# Reshaping a minibinder for an ANTAR domain-containing protein

The target is an ANTAR domain-containing protein from Hyphomicrobiales.

Target sequence: MKRIGCQVDTLWPVPDRWPAHADVVFCLFAGHPSLDGRTLKRSRDGTLIGIVEYESPTIVRELLEADVHAVIGKPIHPFGIMSTLTVASSRYRFECRQNSKIAKLDETLRSRRVVNNAVRLLAAERSISEEHAYQCIRRWSLEGRASMTKVADQVLACGSELSDPNFRFKPKEAL

Starting minibinder: GPLRIVLAQDVDDPERAPVIHALRDADGNPYLSILDGDELVIFPLDGVEPSDEELRRLQRQGRRAAAAERARRRARAQ

Modelled complex:
């Protein structure tokens, strides 16, 4: 069985657009004016390891602004490489998990507000209870294989069309 | 999919940037070869330590690949 290999790309100068699916990025911070740590932080995808030849206030600032996961000093020695890569990768994975948790919590809060507003609107437009309106939105969510939030967004966009008993959730338009 | 490693550098002198290559031993185990100055590092990507003989072979491979890459960088800088 053939093992999946490793690909290494060398990029010079530092590009505005990074390759997709980079697992580890090594970036040499040499103090060149074209390197902007804030821009690098925004465009990076993956574990970022800074390589430095010397320390200066400029280089330290750029490392901090790029929010690197680790720093390796030149000359590069075998001692510490394994530990550095492991710790940096672990910090990146933790960062990703925390960002996913934050995004999920934000979506949950938004979803509750949007769904509640849609339930109230549908109940009013159809002269039904909020419980019945909720079950209708839930049924549309299941039938359309769409989140409650997506169904609710369409309900809020439709307004007076909701009173039409032939109105149905349209999953393609909710995309 | 394959492990993807990117070396990005903001250096106008091609001799200053390390040279990184992916290598395989006879059994197909993957390694990262990093040459910086005269120091060569062989790093096992799957955690499989090479034998002393295989390590020497990987080191020779890494130095040859790095020499070729440094020559290409110098030619591009001209």
């Amino acid at each position: 069985m053939k093992r999946i290999g490793c690909q290494v790309d060398t990029l010079w100068p530092v590009p505005d657009r990074w390759p997709a699916h980079a697992d580890v990025v090594f970036c040499l911070f040499a103090g060149h004016p074209s390197l902007d740590g804030r821009t690098l932080k925004r465009s990076r995808d993956g574990t970022l390891i800074g390589i430095v030849e010397y320390e200066s206030p400029t280089i330290v600032r750029e490392l901090l602004e790029a929010d690197v996961h680790a720093v390796i000093g030149k000359p590069i020695h075998p001692f510490g490489i394994m530990s550095t890569l492991t710790v940096a990768s672990s910090r990146y994975r933790f960062e990703c998990r925390q960002n996913s948790k934050i995004a999920k919590l934000d979506e949950t809060l938004r979803s509750r507000r949007v769904v509640n507003n849609a339930v109230r609107l549908l109940a009013a437009e159809r002269s039904i209870s909020e419980e019945h309106a909720y079950q209708c939105i839930r049924r549309w969510s299941l039938e359309g294989r769409a989140s409650m939030t997506k169904v609710a967004d369409q309900v809020l966009a439709c307004g007076s069309e909701l009173s039409d008993p032939n109105f149905r959730f349209k999953p393609k338009e909710a995309l | 999919g394959p492990l993807r490693i990117v070396l990005a550098q903001d250096v106008d002198d091609p001799e200053r940037a390390p040279v990184i290559h992916a290598l395989r031993d006879a059994d197909g185990n993957p390694y990262l070869s990093i040459l910086d100055g005269d120091e060569l590092v062989i790093f096992p990507l799957d955690g499989v330590e090479p034998s002393d003989e295989e390590l020497r072979r990987l080191q020779r491979q890494g130095r040859r690949a790095a020499a070729a890459e440094r020559a290409r960088r110098r030619a591009r800088a001209q």

Every structure and binding change here is computed by a model, not measured.

## Variant 1

What is the binding outcome of changing leucine 3 to alanine? No meaningful shift is predicted. On the binder's first strand, Leu3 rests against target Cys6 and Asp23. Alanine gives up that packing but keeps the backbone hydrogen bonds to target Gly5 and Gln7, suggesting that the side chain adds little. The starting design remains the parent, the best design so far.

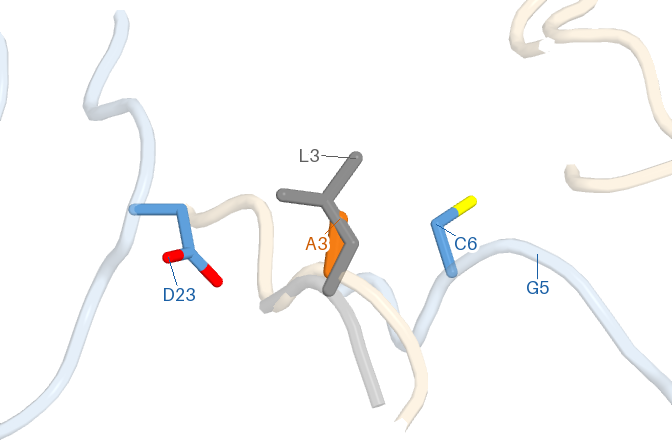
Leucine 3 to alanine, with the old side chain gray, the new one orange, and target Gly5, Cys6 and Asp23 blue. Dashes in these pictures mark polar contacts in a single prediction; only those that persist from model to model count as bonds in the text.

## Variant 2

Does substituting aspartate 12 to isoleucine tend to improve or spoil binding? In the model, it seems to do neither. This loop residue moves from target Trp12 to His32, while binder Arg76 takes up contact with Trp12, possibly evening out the trade.

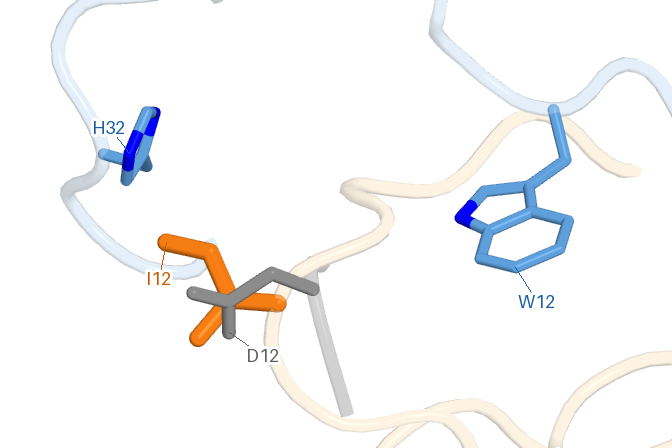
Aspartate 12 to isoleucine, near target Trp12 and His32.

## Variant 3

Does alanine 22 to methionine make the binder stickier? No, it is predicted to be less sticky. Ala22, on the second strand, sits against target Cys6. Methionine may be too long for that space, but the variant cannot be placed reliably on the target, so crowding is only a guess.

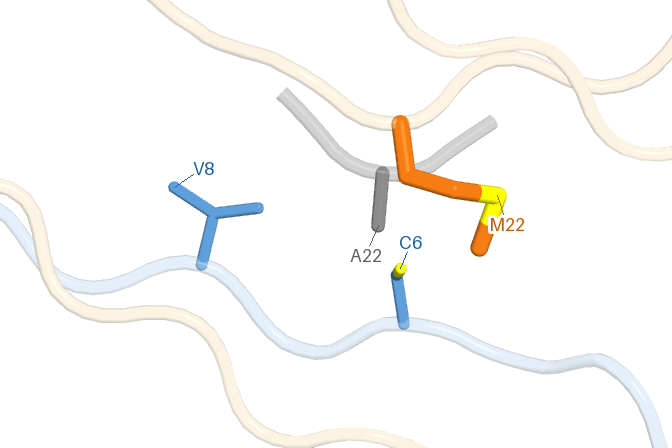
Alanine 22 to methionine, near target Cys6 and Val8.

## Variant 4

How do aspartate 10 to leucine and valine 48 to glutamine affect complex formation? Together, they are predicted to leave it about the same. Binder loop position 10 exchanges target His32 and Leu35 for a hydrophobic patch including Leu11, Val14 and Val25, while position 48 makes no lasting contact either way. The binder also shifts and loses some first-strand hydrogen bonds, which may offset the new packing.

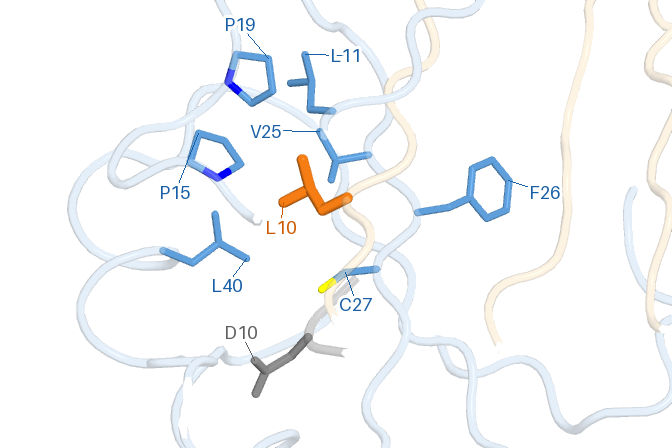
Aspartate 10 to leucine, with the old binder overlaid on the new pose, near target Leu11, Val25 and Cys27.

## Variant 5

Does isoleucine 5 to methionine make a better or a worse binder? Neither; predicted binding stays comparable. Both first-strand residues pair with the backbone of target Gln7 and Asp9 and touch Phe26. Methionine also reaches target Cys6 and Leu85, but binder Ile20 loses its contact with Phe26, so packing seems merely redistributed.

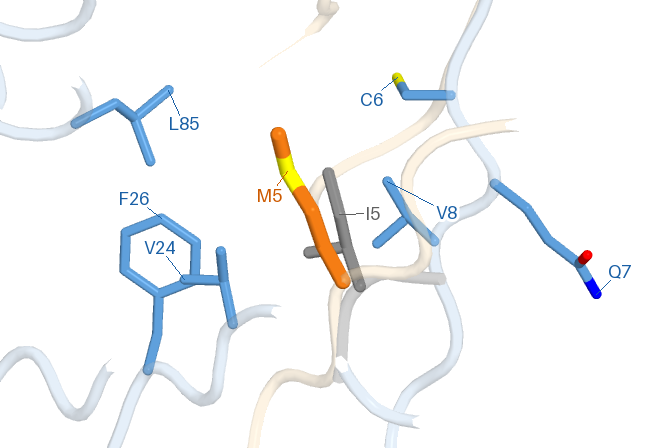
Isoleucine 5 to methionine, near target Cys6, Phe26 and Leu85.

## Variant 6

What comes of changing arginine 4 to tryptophan? No real change in computed binding. The salt bridge to target Asp9 disappears, and the ring lies against target Gln7, His21 and Ala22. Backbone bonds to target Asp23 and Val24 survive, which may explain why this strand position accepts such different chemistry.

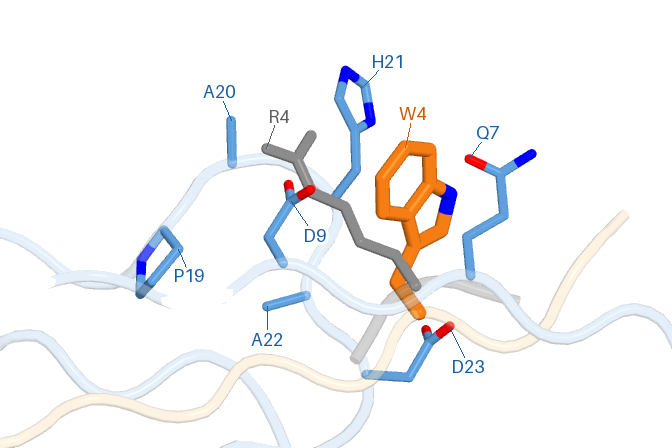
Arginine 4 to tryptophan, near target Gln7, Asp9, His21 and Ala22.

## Variant 7

Is phenylalanine 43 to alanine likely to help or harm binding? It is predicted to help, and this variant becomes the parent. On the fourth strand, Phe43 meets Ile81, Met82 and Leu85 of a target helix; alanine keeps only Ile81. Meanwhile, binder Pro18 gains contact with target Ile51 and Lys74. Although a ring suits a hydrophobic surface chemically, removing its bulk may let the binder settle more comfortably.

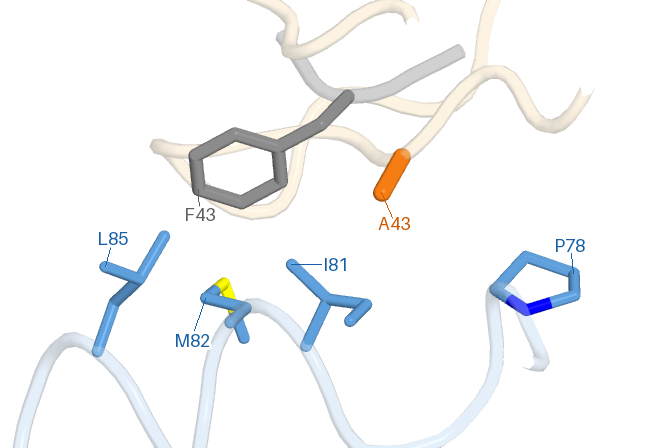
Phenylalanine 43 to alanine, near target Pro78, Ile81, Met82 and Leu85.

## Variant 8

Is the binder stickier with isoleucine 20 to threonine and arginine 73 to lysine? No, the model finds it less sticky. On the second strand, position 20 trades hydrophobic contact with target Phe26 for a hydrogen bond to Thr10. In the binder's helix, Arg73 hydrogen-bonds to that same threonine, whereas lysine only grazes it. The binder shifts too, and either substitution could be responsible.

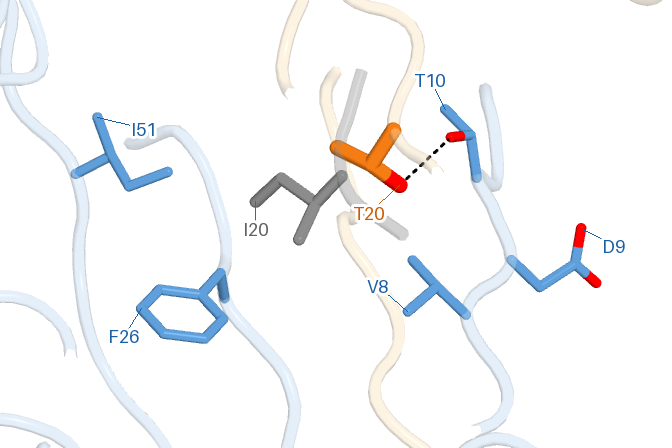
Isoleucine 20 to threonine, near target Val8, Thr10 and Phe26.

## Variant 9

What should aspartate 12 to asparagine do to complex formation? It is predicted to have little effect. The neutral amide rests on target Trp12, which aspartate hardly reaches in this parent, but closer contact from this loop apparently counts for little.

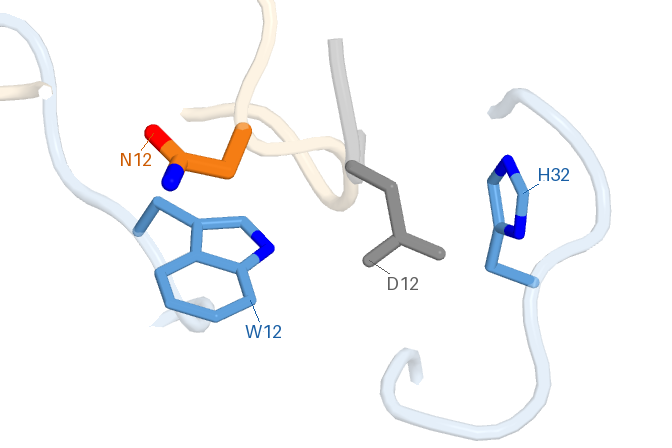
Aspartate 12 to asparagine, near target Trp12 and His32.

## Variant 10

Is the binder better or worse after changing leucine 3 to isoleucine? Neither, by the model's estimate. Leu3 now leans on target His21 and Asp23, while its branched isomer only brushes Asp23 and the stretch from Gly5 to Gln7. Again, packing here looks dispensable.

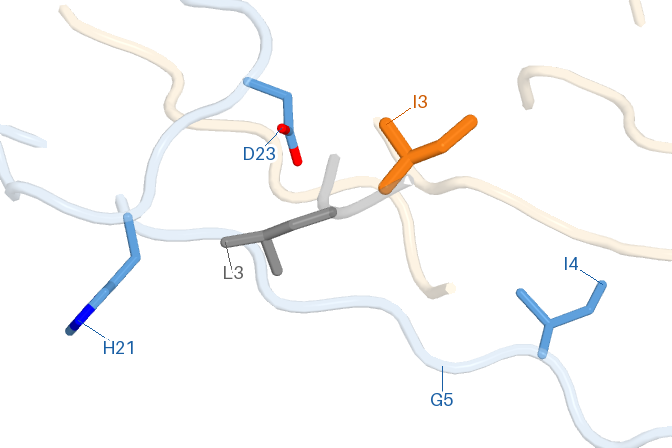
Leucine 3 to isoleucine, near target Gly5, His21 and Asp23.

## Variant 11

What is the outcome of pairing aspartate 12 to threonine with arginine 72 to tyrosine? No appreciable shift in predicted binding. Binder position 12 swaps a faint contact with target Trp12 for one with His32, and helix position 72 has no consistent contact before or after. Neither seems to bear much load.

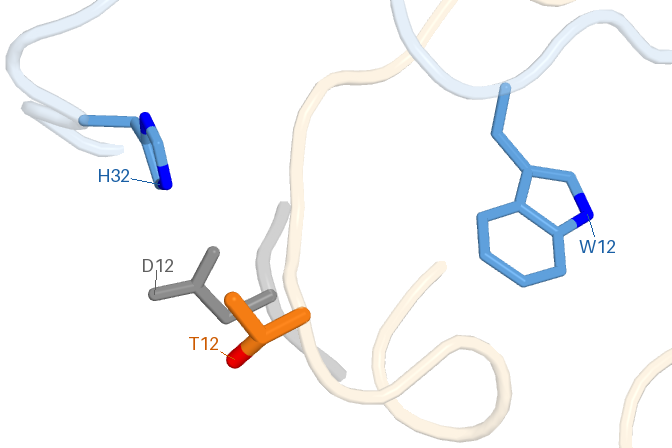
Aspartate 12 to threonine, near target Trp12 and His32.

## Variant 12

Does isoleucine 20 to methionine tend to improve or spoil binding? It improves predicted binding, giving a new parent that also carries Ala43. Methionine keeps isoleucine's contact with target Phe26, adds Val8 and forms a backbone hydrogen bond to Thr10. Its longer, flexible side chain plausibly fits better across these hydrophobic strand residues.

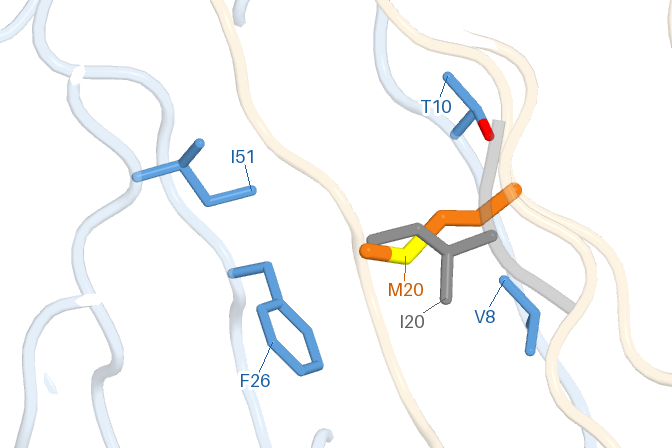
Isoleucine 20 to methionine, near target Val8, Thr10 and Phe26.

## Variant 13

Does alanine 43 to tyrosine make the binder stickier? No, it is expected to be less sticky. Ala43 now touches target Pro78 and Ile81; tyrosine covers Ile81, Met82 and Leu85, just as phenylalanine does. Both aromatics fare worse than alanine, strengthening the inference that this helix leaves little room for bulk.

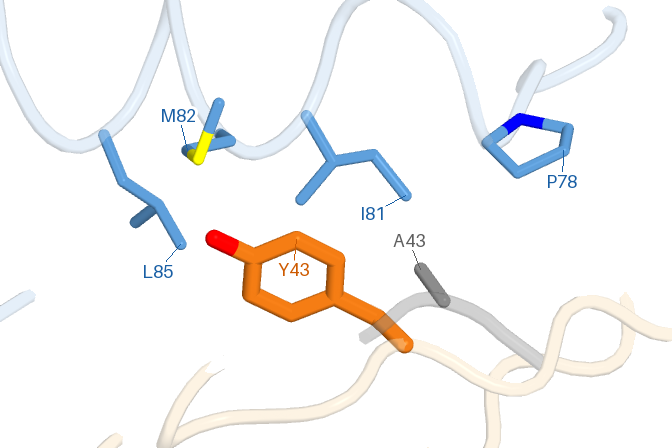
Alanine 43 to tyrosine, near target Pro78, Ile81, Met82 and Leu85.

## Variant 14

How does glutamine 61 to glutamate affect complex formation? The prediction is essentially unchanged. Neither residue at this binder helix position holds a contact with the target, so the added charge probably has nothing there to act on.

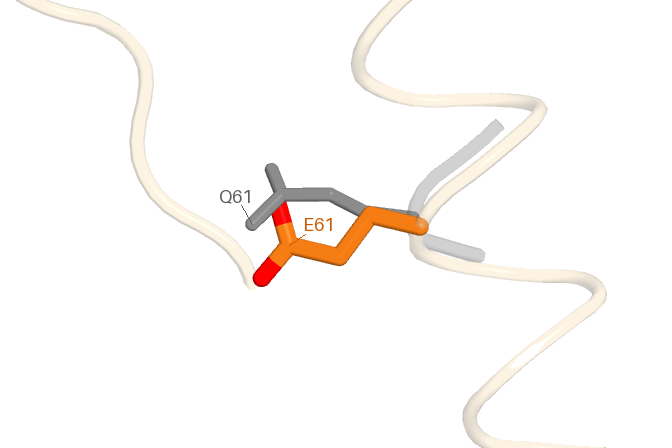
Glutamine 61 to glutamate, with no target residue close enough to draw.

## Variant 15

Does proline 14 to methionine yield a better or a worse binder? A comparable one, according to the model. Both the rigid ring and the flexible chain lie against target Trp12, so this binder loop seems to gain nothing from the extra reach.

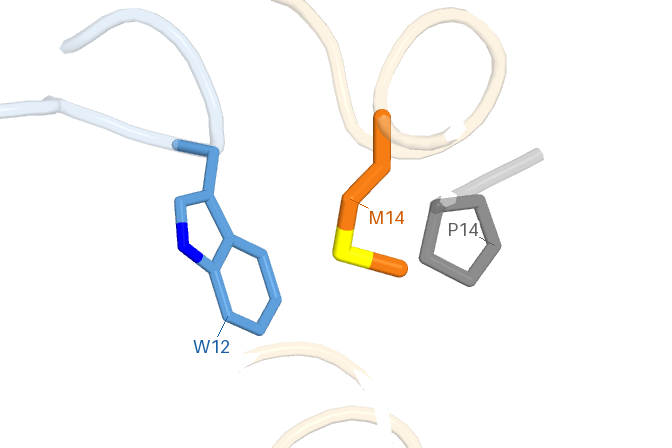
Proline 14 to methionine, near target Trp12.

## Variant 16

What happens to binding with leucine 3 to arginine? No meaningful change is predicted. Arginine keeps the backbone pairing with target Gln7, but loses the bond to Gly5 and leucine's packing against target Arg3 and Asp23. This position appears to tolerate small, branched and charged side chains alike.

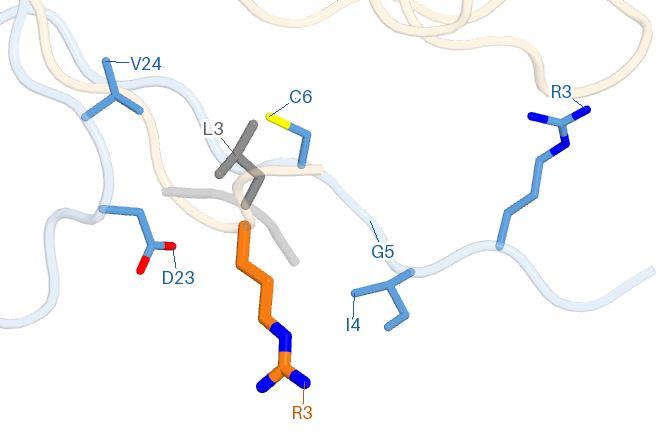
Leucine 3 to arginine, near target Arg3, Gly5 and Asp23.

## Variant 17

Do proline 18 to isoleucine and histidine 21 to asparagine help or harm binding? They are predicted to help, and both pass into the parent. Loop residue Pro18 only skims target Thr10 and Lys74, whereas isoleucine nestles against Ile51 and Lys74. Binder position 21 barely reaches target Val8 in either form. Added hydrophobic packing at 18 is a plausible explanation, but neither substitution is tested alone.

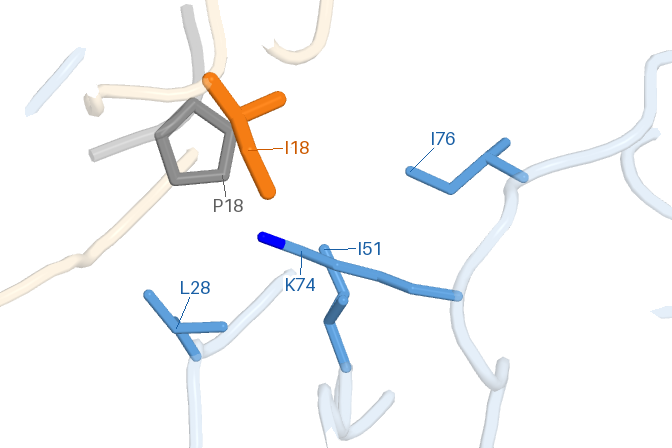
Proline 18 to isoleucine, near target Leu28, Ile51, Lys74 and Ile76.

## Variant 18

Does leucine 45 to phenylalanine make the binder stickier? No, it is modelled as about equally sticky, and the parent stays. The ring keeps this loop's contact with target Cys6 and adds Gly5 and Met82. The contacts do not explain why the wider footprint brings no gain.

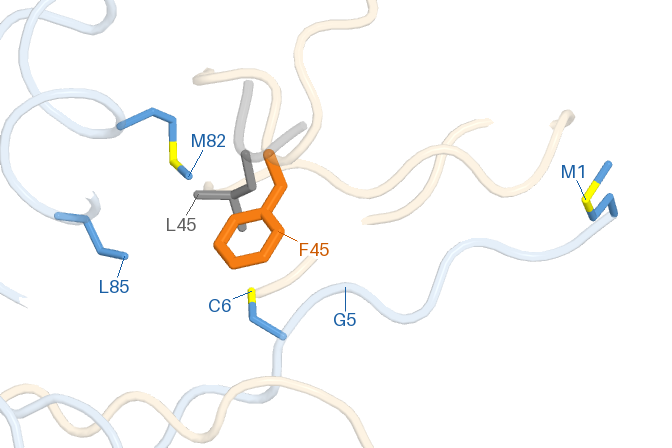
Leucine 45 to phenylalanine, near target Gly5, Cys6 and Met82.

## What this target wants from a binder

The best design is variant 17, predicted to bind far better than the start, with a confidently modelled interface. It combines phenylalanine 43 to alanine, isoleucine 20 to methionine, proline 18 to isoleucine and histidine 21 to asparagine.

Final sequence: GPLRIVLAQDVDDPERAIVMNALRDADGNPYLSILDGDELVIAPLDGVEPSDEELRRLQRQGRRAAAAERARRRARAQ

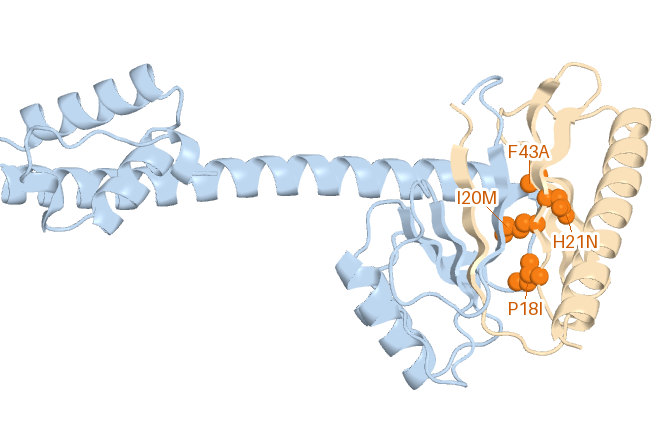
The final complex, with the target pale blue, the binder pale orange and side chains that differ from the start as orange spheres.

The predictions favor a binder built on strand pairing. Binder residues 3 to 9 form backbone hydrogen bonds with two target stretches, Gly5 to Leu11 and Asp23 to Leu28. Hydrophobic Ile5, Val6 and Leu7 of the binder add packing around target Phe26 and Leu11, while positions 3 and 4 accept varied side chains.

Around that strand, the model prefers methionine at binder position 20, against target Phe26, and alanine at 43, against target Pro78 and Ile81. It also favors hydrophobic isoleucine at 18, beside target Ile51 and Lys74, at least when paired with asparagine at 21.

The predictions argue against aromatic rings at binder position 43, methionine in place of the small Ala22, and threonine at 20 combined with lysine at 73. The substitutions tried at loop positions 10, 12, 14, 45 and 48, and helix positions 61 and 72, make little difference. Touching more of this target is not enough to improve predicted binding; the size of each side chain appears to need to match its site.